Interviewer: How does the starting nanobody sit on its target, the putative 8-oxo-dGTP diphosphatase YtkD from Bacillales?

Target: MFTYKDRAGQRVDLFWEKDRAGMKPTHVIVAALDGGRWLMTVHPGRGLEWPGGKAEPGETIEQAAVREVYEETGITAGNFTFVADYVVHADPPFCKRVFAADILSADENFPLRETEGAAYLAESDWEKSAANLSRHMSDEGMDRIRKKVLADERRRNN

Starting nanobody: DVQLVESGGGLVQAGGSLRLSCAASGFTFRDARMYWGRQAPGKGREWVSFIMAFSDIKAYASSVKGRFTISRDNAKNTLYLQMNNLKPEDTALYYCAKFNSDPYEDTFSWGQGTQVTVSS

Predicted structure:
Amino acid sequence: MFTYKDRAGQRVDLFWEKDRAGMKPTHVIVAALDGGRWLMTVHPGRGLEWPGGKAEPGETIEQAAVREVYEETGITAGNFTFVADYVVHADPPFCKRVFAADILSADENFPLRETEGAAYLAESDWEKSAANLSRHMSDEGMDRIRKKVLADERRRNN
Amino acid sequence: DVQLVESGGGLVQAGGSLRLSCAASGFTFRDARMYWGRQAPGKGREWVSFIMAFSDIKAYASSVKGRFTISRDNAKNTLYLQMNNLKPEDTALYYCAKFNSDPYEDTFSWGQGTQVTVSS
């Protein structure tokens, strides 16, 4: 478990093992890495961030992950692997689940809500692109998650 | 102080083209995420396009995609918007904007705008 404060000053608890947060995740984040590049959603106001969002009624968190990535980017992601659960101590508190994922396909004819489109951010460019990242991608917890996904990917490819 | 000065607006027939420019000063231009926004009479301000710092990532509102092209010249501290195949609904005051990251709240610095009027 790792505890920190986010940029809004809210306490966040990160759990590196599934189902240790004491609450069900209601939100998802998908960290998809492809050829050393992160799949990012481009938001006009917020900037670059990993795809994600709130699960809909009756939807599993895995179904939400697939849907949110496709809706935001036109990309079909798969092979989801648990990375972390994190609890944001808001009022009320909520839990987000972070998956790593592979990129399976892209819908080149996706009738895009193009204003939010997809972009790929190379890991080698991450630090110099800091001004492009959304506020919640630029905290200590998200940095630890990113590094864990990179470490897990290296082990998976050996 | 951040200063953003737009130019290149005017009256143009539908189907025509204009190129807007935004001269920037008072900050390190190459480090800034830059935006074009617009405001039609009686409507709220909407974003049109933006261009990231340190990358070639660009985005466009769906209403202008394929017709408008954002670009920047970091040596001249200038942001551009090439507007092709203009339509009457593109009539608006066009604003240049700089994104400001802040520990508590993200904000924008806006220029005064340049008027674009597209006649049918």
């Amino acid at each position: 478990m790792f505890t920190y404060k986010d940029r809004a000053g809210q306490r966040v608890d990160l759990f590196w093992e599934k189902d240790r947060a004491g609450m069900k995740p209601t939100h998802v984040i998908v960290a998809a890495l492809d050829g050393g590049r992160w799949l990012m959603t481009v938001h006009p106001g917020r900037g670059l961030e990993w795809p994600g969002g709130k699960a809909e009624p009756g939807e599993t968190i895995e179904q939400a992950a697939v849907r949110e990535v496709y809706e935001e980017t036109g990309i079909t992601a798969g092979n989801f692997t648990f990375v972390a659960d994190y609890v944001v101590h808001a009022d009320p508190p909520f839990c987000k689940r972070v998956f790593a994922a592979d990129i399976l396909s892209a819908d080149e004819n996706f009738p895009l809500r193009e204003t939010e489109g997809a972009a790929y951010l190379a890991e080698s460019d991450w630090e110099k692109s800091a001004a492009n990242l959304s506020r919640h991608m630029s905290d200590e917890g998200m940095d630890r998650i990113r590094k864990k996904v990179l470490a897990d990917e290296r082990r998976r490819n050996n | 102080d951040v200063q953003l000065v737009e130019s290149g607006g005017g009256l143009v027939q539908a189907g025509g083209s204009l190129r807007l420019s935004c001269a920037a000063s008072g900050f390190t231009f190459r480090d800034a995420r830059m935006y074009w926004g617009r405001q039609a009479p009686g409507k709220g301000r909407e974003w049109v396009s933006f261009i990231m710092a340190f990358s070639d990532i660009k985005a466009y509102a769906s209403s202008v995609k394929g017709r408008f092209t954002i670009s920047r010249d970091n040596a001249k501290n200038t942001l551009y918007l090439q507007m092709n195949n203009l339509k009457p609904e593109d009539t608006a005051l066009y604003y240049c904007a700089k994104f400001n990251s802040d520990p508590y709240e993200d904000t924008f610095s806006w220029g005064q705008g340049t008027q674009v009027t597209v006649s049918s």

Designer: All structures and binding effects here are computed, not measured. Numbering is sequential along each chain, and residues are the nanobody's unless marked as the target's. Tyr35, Trp47 and Phe50 gather around target loop residue Pro44. In CDR1, Arg33 hydrogen-bonds to the backbone of target Ala131 and Asn132. In CDR2, Met52 and Ile57 cover target Leu48, and in CDR3, Asp106 forms a salt bridge with target Arg135. Each trial begins from the template, the best design so far.

Interviewer: Is arginine 33 to leucine a neutral swap?

Designer: No, it's predicted to be detrimental. Leucine's side chain cannot donate arginine's hydrogen bonds to the target backbone, which may be why no reliable pose emerges.

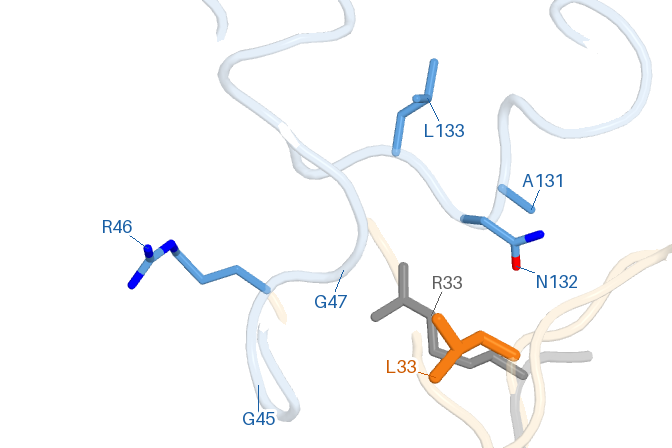
Arginine 33 to leucine near target Ala131 and Asn132, with the old side chain gray, the new orange and target residues blue. In every panel, a dashed line is a polar contact in that particular model; the text goes by what most predictions agree on, which may be fewer bonds.

Interviewer: Do arginine 33 to lysine, serine 101 to aspartate and tyrosine 104 to phenylalanine together raise, lower or preserve binding?

Designer: They lower predicted binding. Ser101 has no stable contact and Tyr104 only grazes target Arg135, so losing Arg33 is the suspect, but the variant's placement is uncertain.

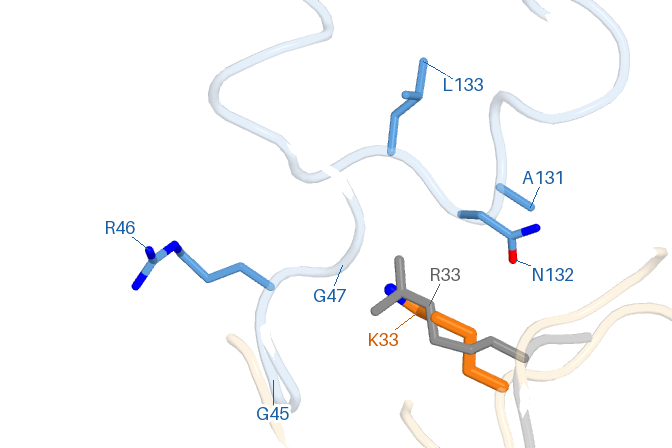
Arginine 33 to lysine near target Ala131 and Asn132.

Interviewer: Does arginine 33 to lysine alone make a weaker binder?

Designer: Yes, weaker in the prediction, again without a dependable pose. Lysine keeps the charge, so the target backbone probably needs arginine's broad array of hydrogen-bond donors.

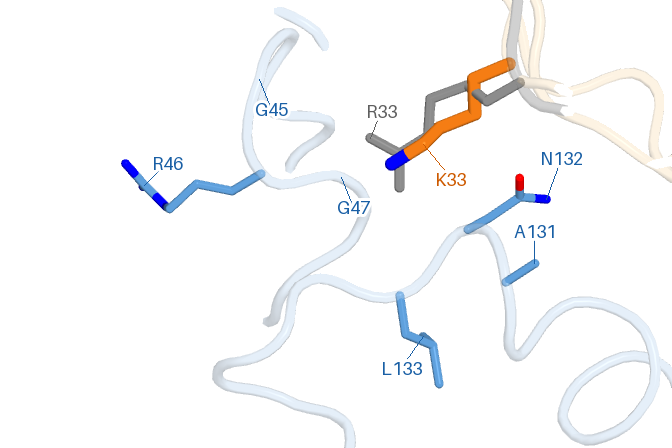
Arginine 33 to lysine beside target Gly45 and Ala131.

Interviewer: Are aspartate 56 to alanine and phenylalanine 99 to histidine bad news?

Designer: No, good news: predicted binding rises, and this becomes the template. Position 56 still has no lasting contact, and 99 still brushes target Gly45. Elsewhere, Phe50 and Ala59 gain packing against target Glu116, and Pro103 against target Arg7, while Asp102 and Pro103 lose backbone hydrogen bonds to target Arg135. Neither swap can be credited alone.

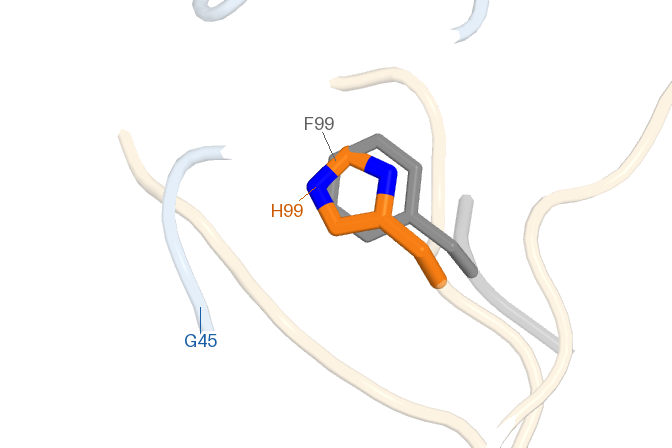
Phenylalanine 99 to histidine beside target Gly45.

Interviewer: How would binding shift with aspartate 106 to tyrosine?

Designer: It's expected to weaken sharply. Aspartate rests against target Gly45 and Arg46 and pairs with target Arg135. Tyrosine is bulky and uncharged, plausibly explaining why no convincing complex appears.

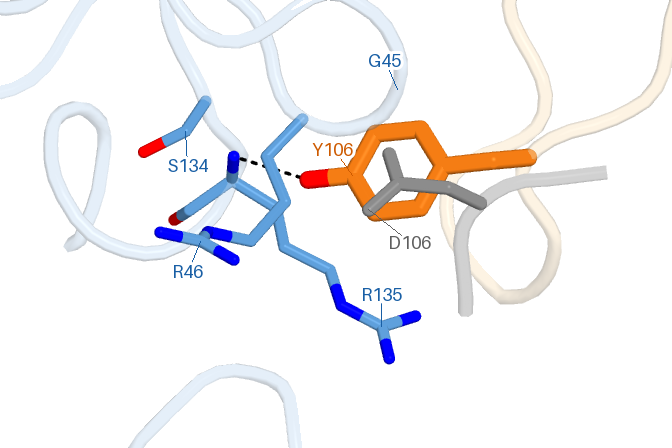
Aspartate 106 to tyrosine near target Gly45, Arg46 and Arg135.

Interviewer: Is serine 55 to valine neutral?

Designer: No, it's modelled as beneficial and joins the template. Serine hardly reaches target Asn132, whereas valine lies against Asp125 in a target helix. A compact nonpolar group seems to fill that space better.

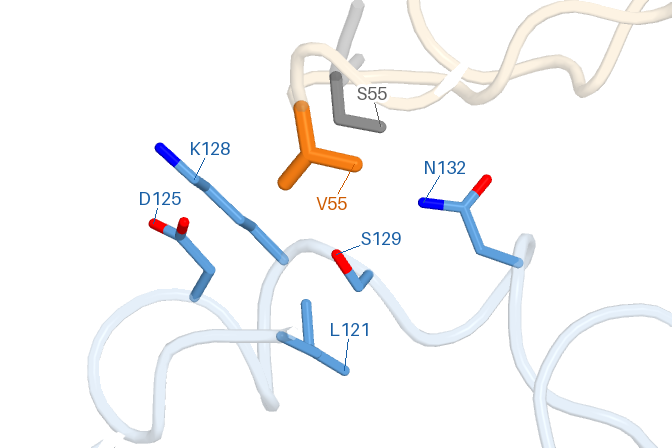
Serine 55 to valine near target Asp125 and Asn132.

Interviewer: Do arginine 33 to lysine, alanine 53 to valine and phenylalanine 108 to histidine raise, lower or preserve binding?

Designer: They lower predicted binding greatly, leaving no trustworthy pose. In the template, Arg33 bonds to the backbone of target Gly45 and Ala131, Ala53's backbone bonds to target Asn132, and Phe108 skims target Gly45. Lysine already hurts alone, though the others may contribute.

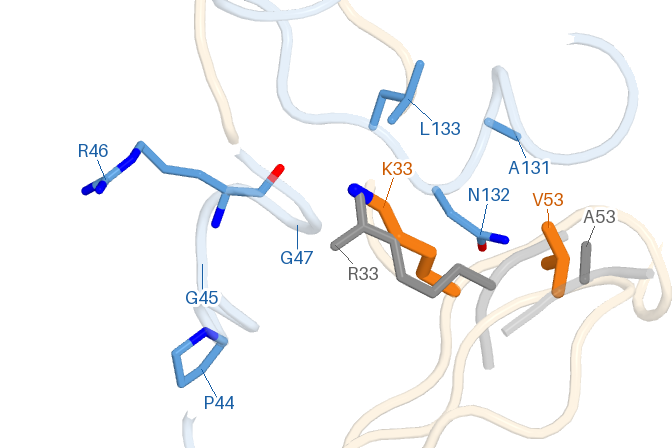
Arginine 33 to lysine and alanine 53 to valine near target Gly45, Ala131 and Asn132.

Interviewer: Does aspartate 106 to glutamate make a weaker binder?

Designer: Yes, it's computed to be weaker. The salt bridge disappears, leaving only glancing contact with target Gly45, Arg46 and Arg135. The charge is unchanged, so length apparently matters too.

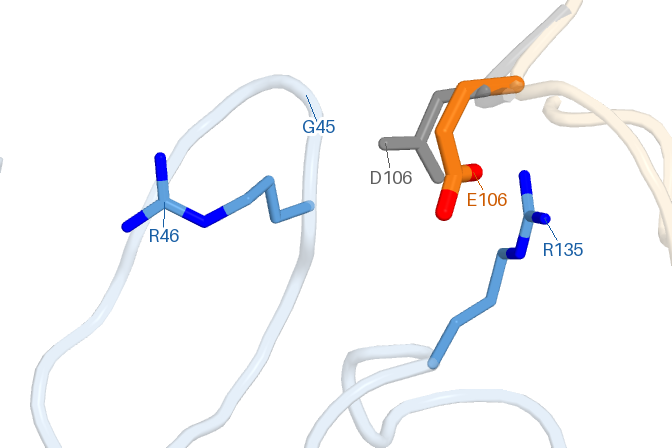
Aspartate 106 to glutamate near target Gly45, Arg46 and Arg135.

Interviewer: Is tyrosine 35 to tryptophan bad news?

Designer: Yes, predicted binding suffers badly. Tryptophan meets target Pro44 and Gly45 but lacks tyrosine's hydrogen bond to that proline's backbone. Arg33 also loses its bond to target Gly45, and Ala59 leaves target Glu116, suggesting the larger ring disturbs its surroundings.

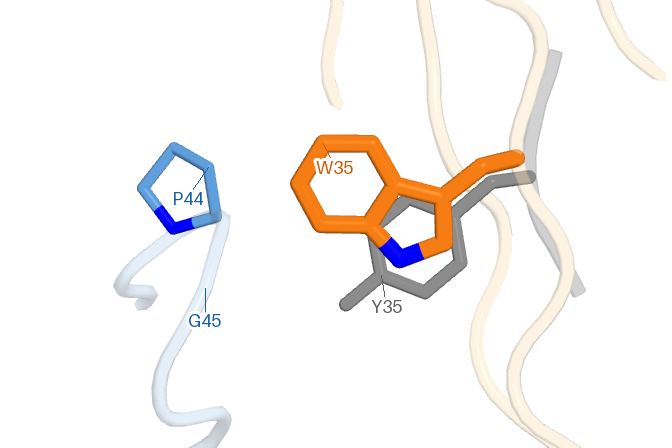
Tyrosine 35 to tryptophan beside target Pro44 and Gly45.

Interviewer: How would binding shift with alanine 53 to histidine?

Designer: It's expected to weaken. Histidine keeps the backbone bond to target Asn132, adds a bond to target Lys128's backbone and touches target Ala131, while Phe54 reaches target Asp125. Those gains don't explain the decline.

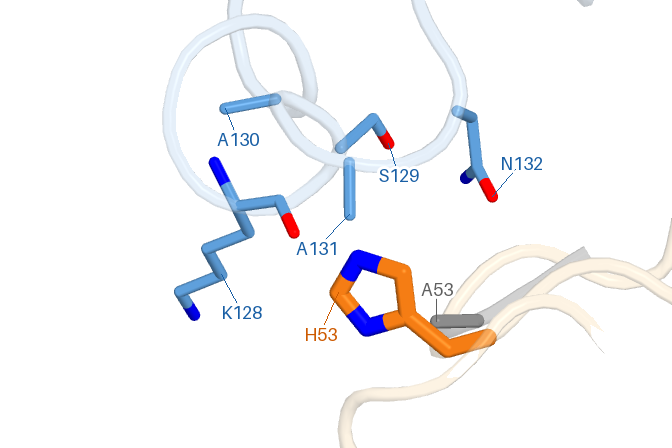
Alanine 53 to histidine near target Lys128, Ala131 and Asn132.

Interviewer: Are tyrosine 35 to phenylalanine, valine 55 to leucine and tyrosine 104 to tryptophan neutral together?

Designer: No, they're predicted to be detrimental. They still contact target Pro44, Asp125 and Ala8, respectively. Position 35 loses its hydrogen bond, but this trial can't isolate that as the cause.

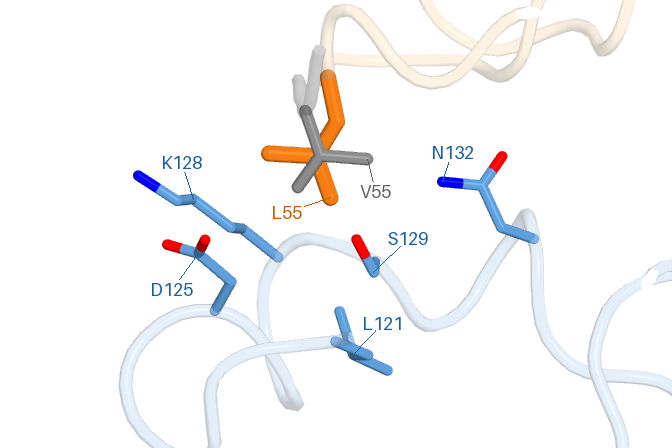
Valine 55 to leucine near target Asp125.

Interviewer: Does arginine 33 to lysine with glutamate 105 to asparagine raise, lower or preserve binding?

Designer: It lowers modelled binding steeply, and the pose is unresolved. Arginine's backbone-binding group goes, along with a negative charge just reaching target Arg135. The second loss might compound the first.

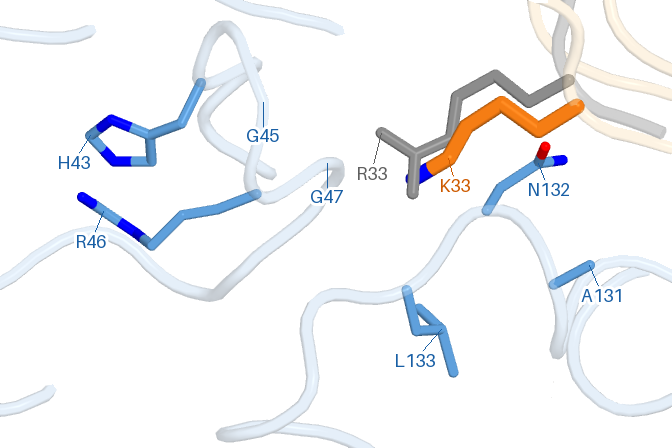
Arginine 33 to lysine near target Gly45, Arg46 and Ala131.

Interviewer: Do tyrosine 35 to tryptophan, phenylalanine 54 to threonine and valine 55 to tryptophan make a weaker binder?

Designer: Yes, far weaker by prediction. The old residues lean on target Pro44, Lys128 and Asp125, respectively, and the new ones can't be placed reliably. Trp35 is very costly alone, so the other swaps are hard to judge.

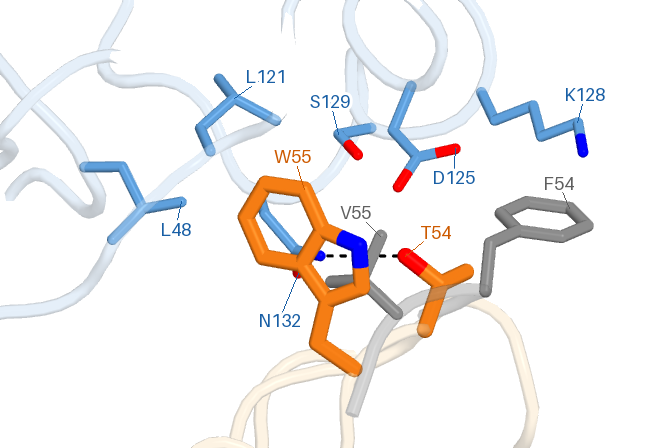
Valine 55 to tryptophan and phenylalanine 54 to threonine near target Asp125 and Lys128.

Interviewer: Are tyrosine 35 to leucine, phenylalanine 50 to valine and phenylalanine 54 to glutamine bad news?

Designer: No, predicted binding rises, and all three enter the template. Leu35 holds target Pro44 without the hydrogen bond. Val50 leaves target Glu116 and only brushes target Val42 and Pro44, while Gln54 eases off target Lys128. Ala59 moves from target Glu116 to target Val42, and Phe108 settles against target Gly45. Together, smaller side chains may let that loop seat better.

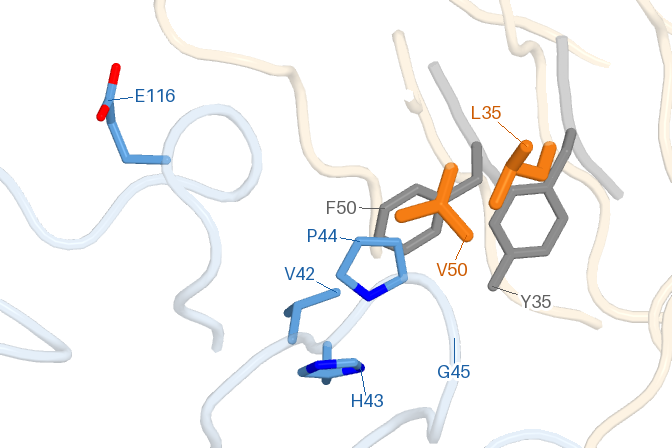
Phenylalanine 50 to valine and tyrosine 35 to leucine near target Val42 and Pro44.

Interviewer: How would binding shift with methionine 52 to aspartate?

Designer: It's expected to fall a long way, with no credible pose. Methionine lies across target Leu48 and Asn132, and a short, charged group probably sits poorly against that leucine.

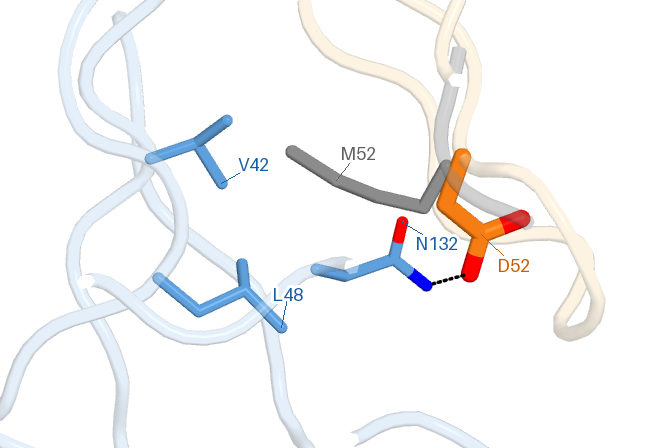
Methionine 52 to aspartate near target Leu48 and Asn132.

Interviewer: Are leucine 35 to isoleucine and valine 55 to isoleucine neutral?

Designer: No, they're computed to be detrimental. Packing against target Pro44 and Asp125 persists, so the contacts offer no explanation, and either swap could be responsible.

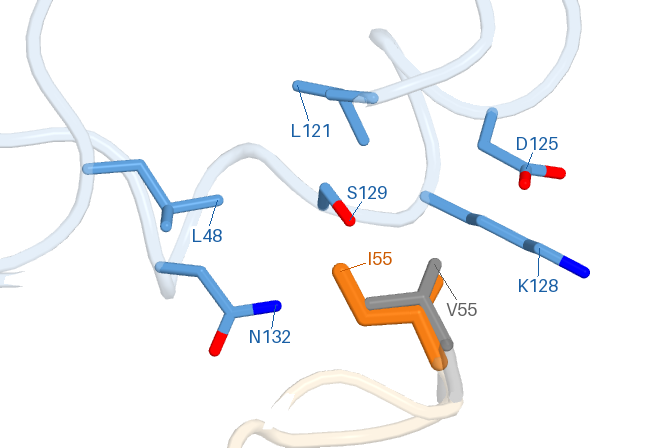
Valine 55 to isoleucine near target Asp125.

Interviewer: Do isoleucine 57 to valine and aspartate 102 to arginine raise, lower or preserve binding?

Designer: They lower predicted binding markedly. Valine keeps target Ala119 but loses target Leu48 and Leu121. Position 102 still grazes target Arg135, and now target Arg7 too. Lost nonpolar packing and charge repulsion could both contribute.

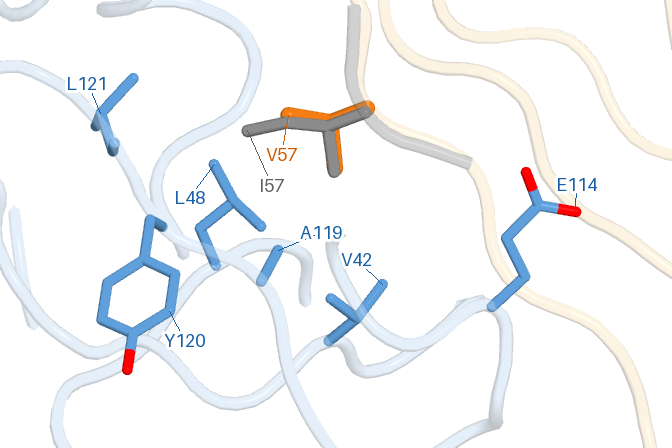
Isoleucine 57 to valine near target Leu48, Ala119 and Leu121.

Interviewer: Which design ranks best overall?

Designer: The template carrying Leu35, Val50, Gln54, Val55, Ala56 and His99. It ranks far above the start, with a confidently predicted interface.

Its sequence: DVQLVESGGGLVQAGGSLRLSCAASGFTFRDARMLWGRQAPGKGREWVSVIMAQVAIKAYASSVKGRFTISRDNAKNTLYLQMNNLKPEDTALYYCAKHNSDPYEDTFSWGQGTQVTVSS

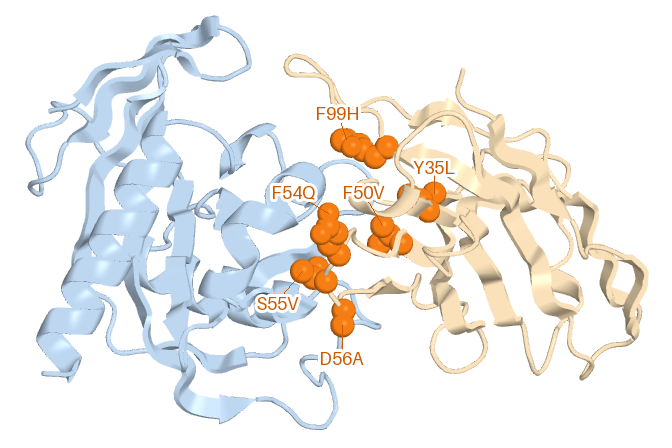
The whole final complex, with the target pale blue, the nanobody pale orange and side chains that differ from the start as orange spheres.

Interviewer: What does this target want from a binder?

Designer: The predictions favor two specific polar anchors: arginine at 33, bonding to the backbone of target Gly45, Arg46 and Ala131, and aspartate at 106, pairing with target Arg135. The backbones of Ala53 and Tyr104 add bonds to target Asn132 and Arg135, respectively.

Around these, they favor nonpolar packing: Leu35 and Trp47 on target Pro44, Ala59 on target Val42, Phe108 on target Gly45, Met52 and Ile57 over target Leu48, and compact Val55 against target Asp125.

They argue against replacing either anchor, even with the same charge, and against tryptophan at 35, aspartate at 52 or histidine at 53. Fit appears to matter more than simply adding contacts.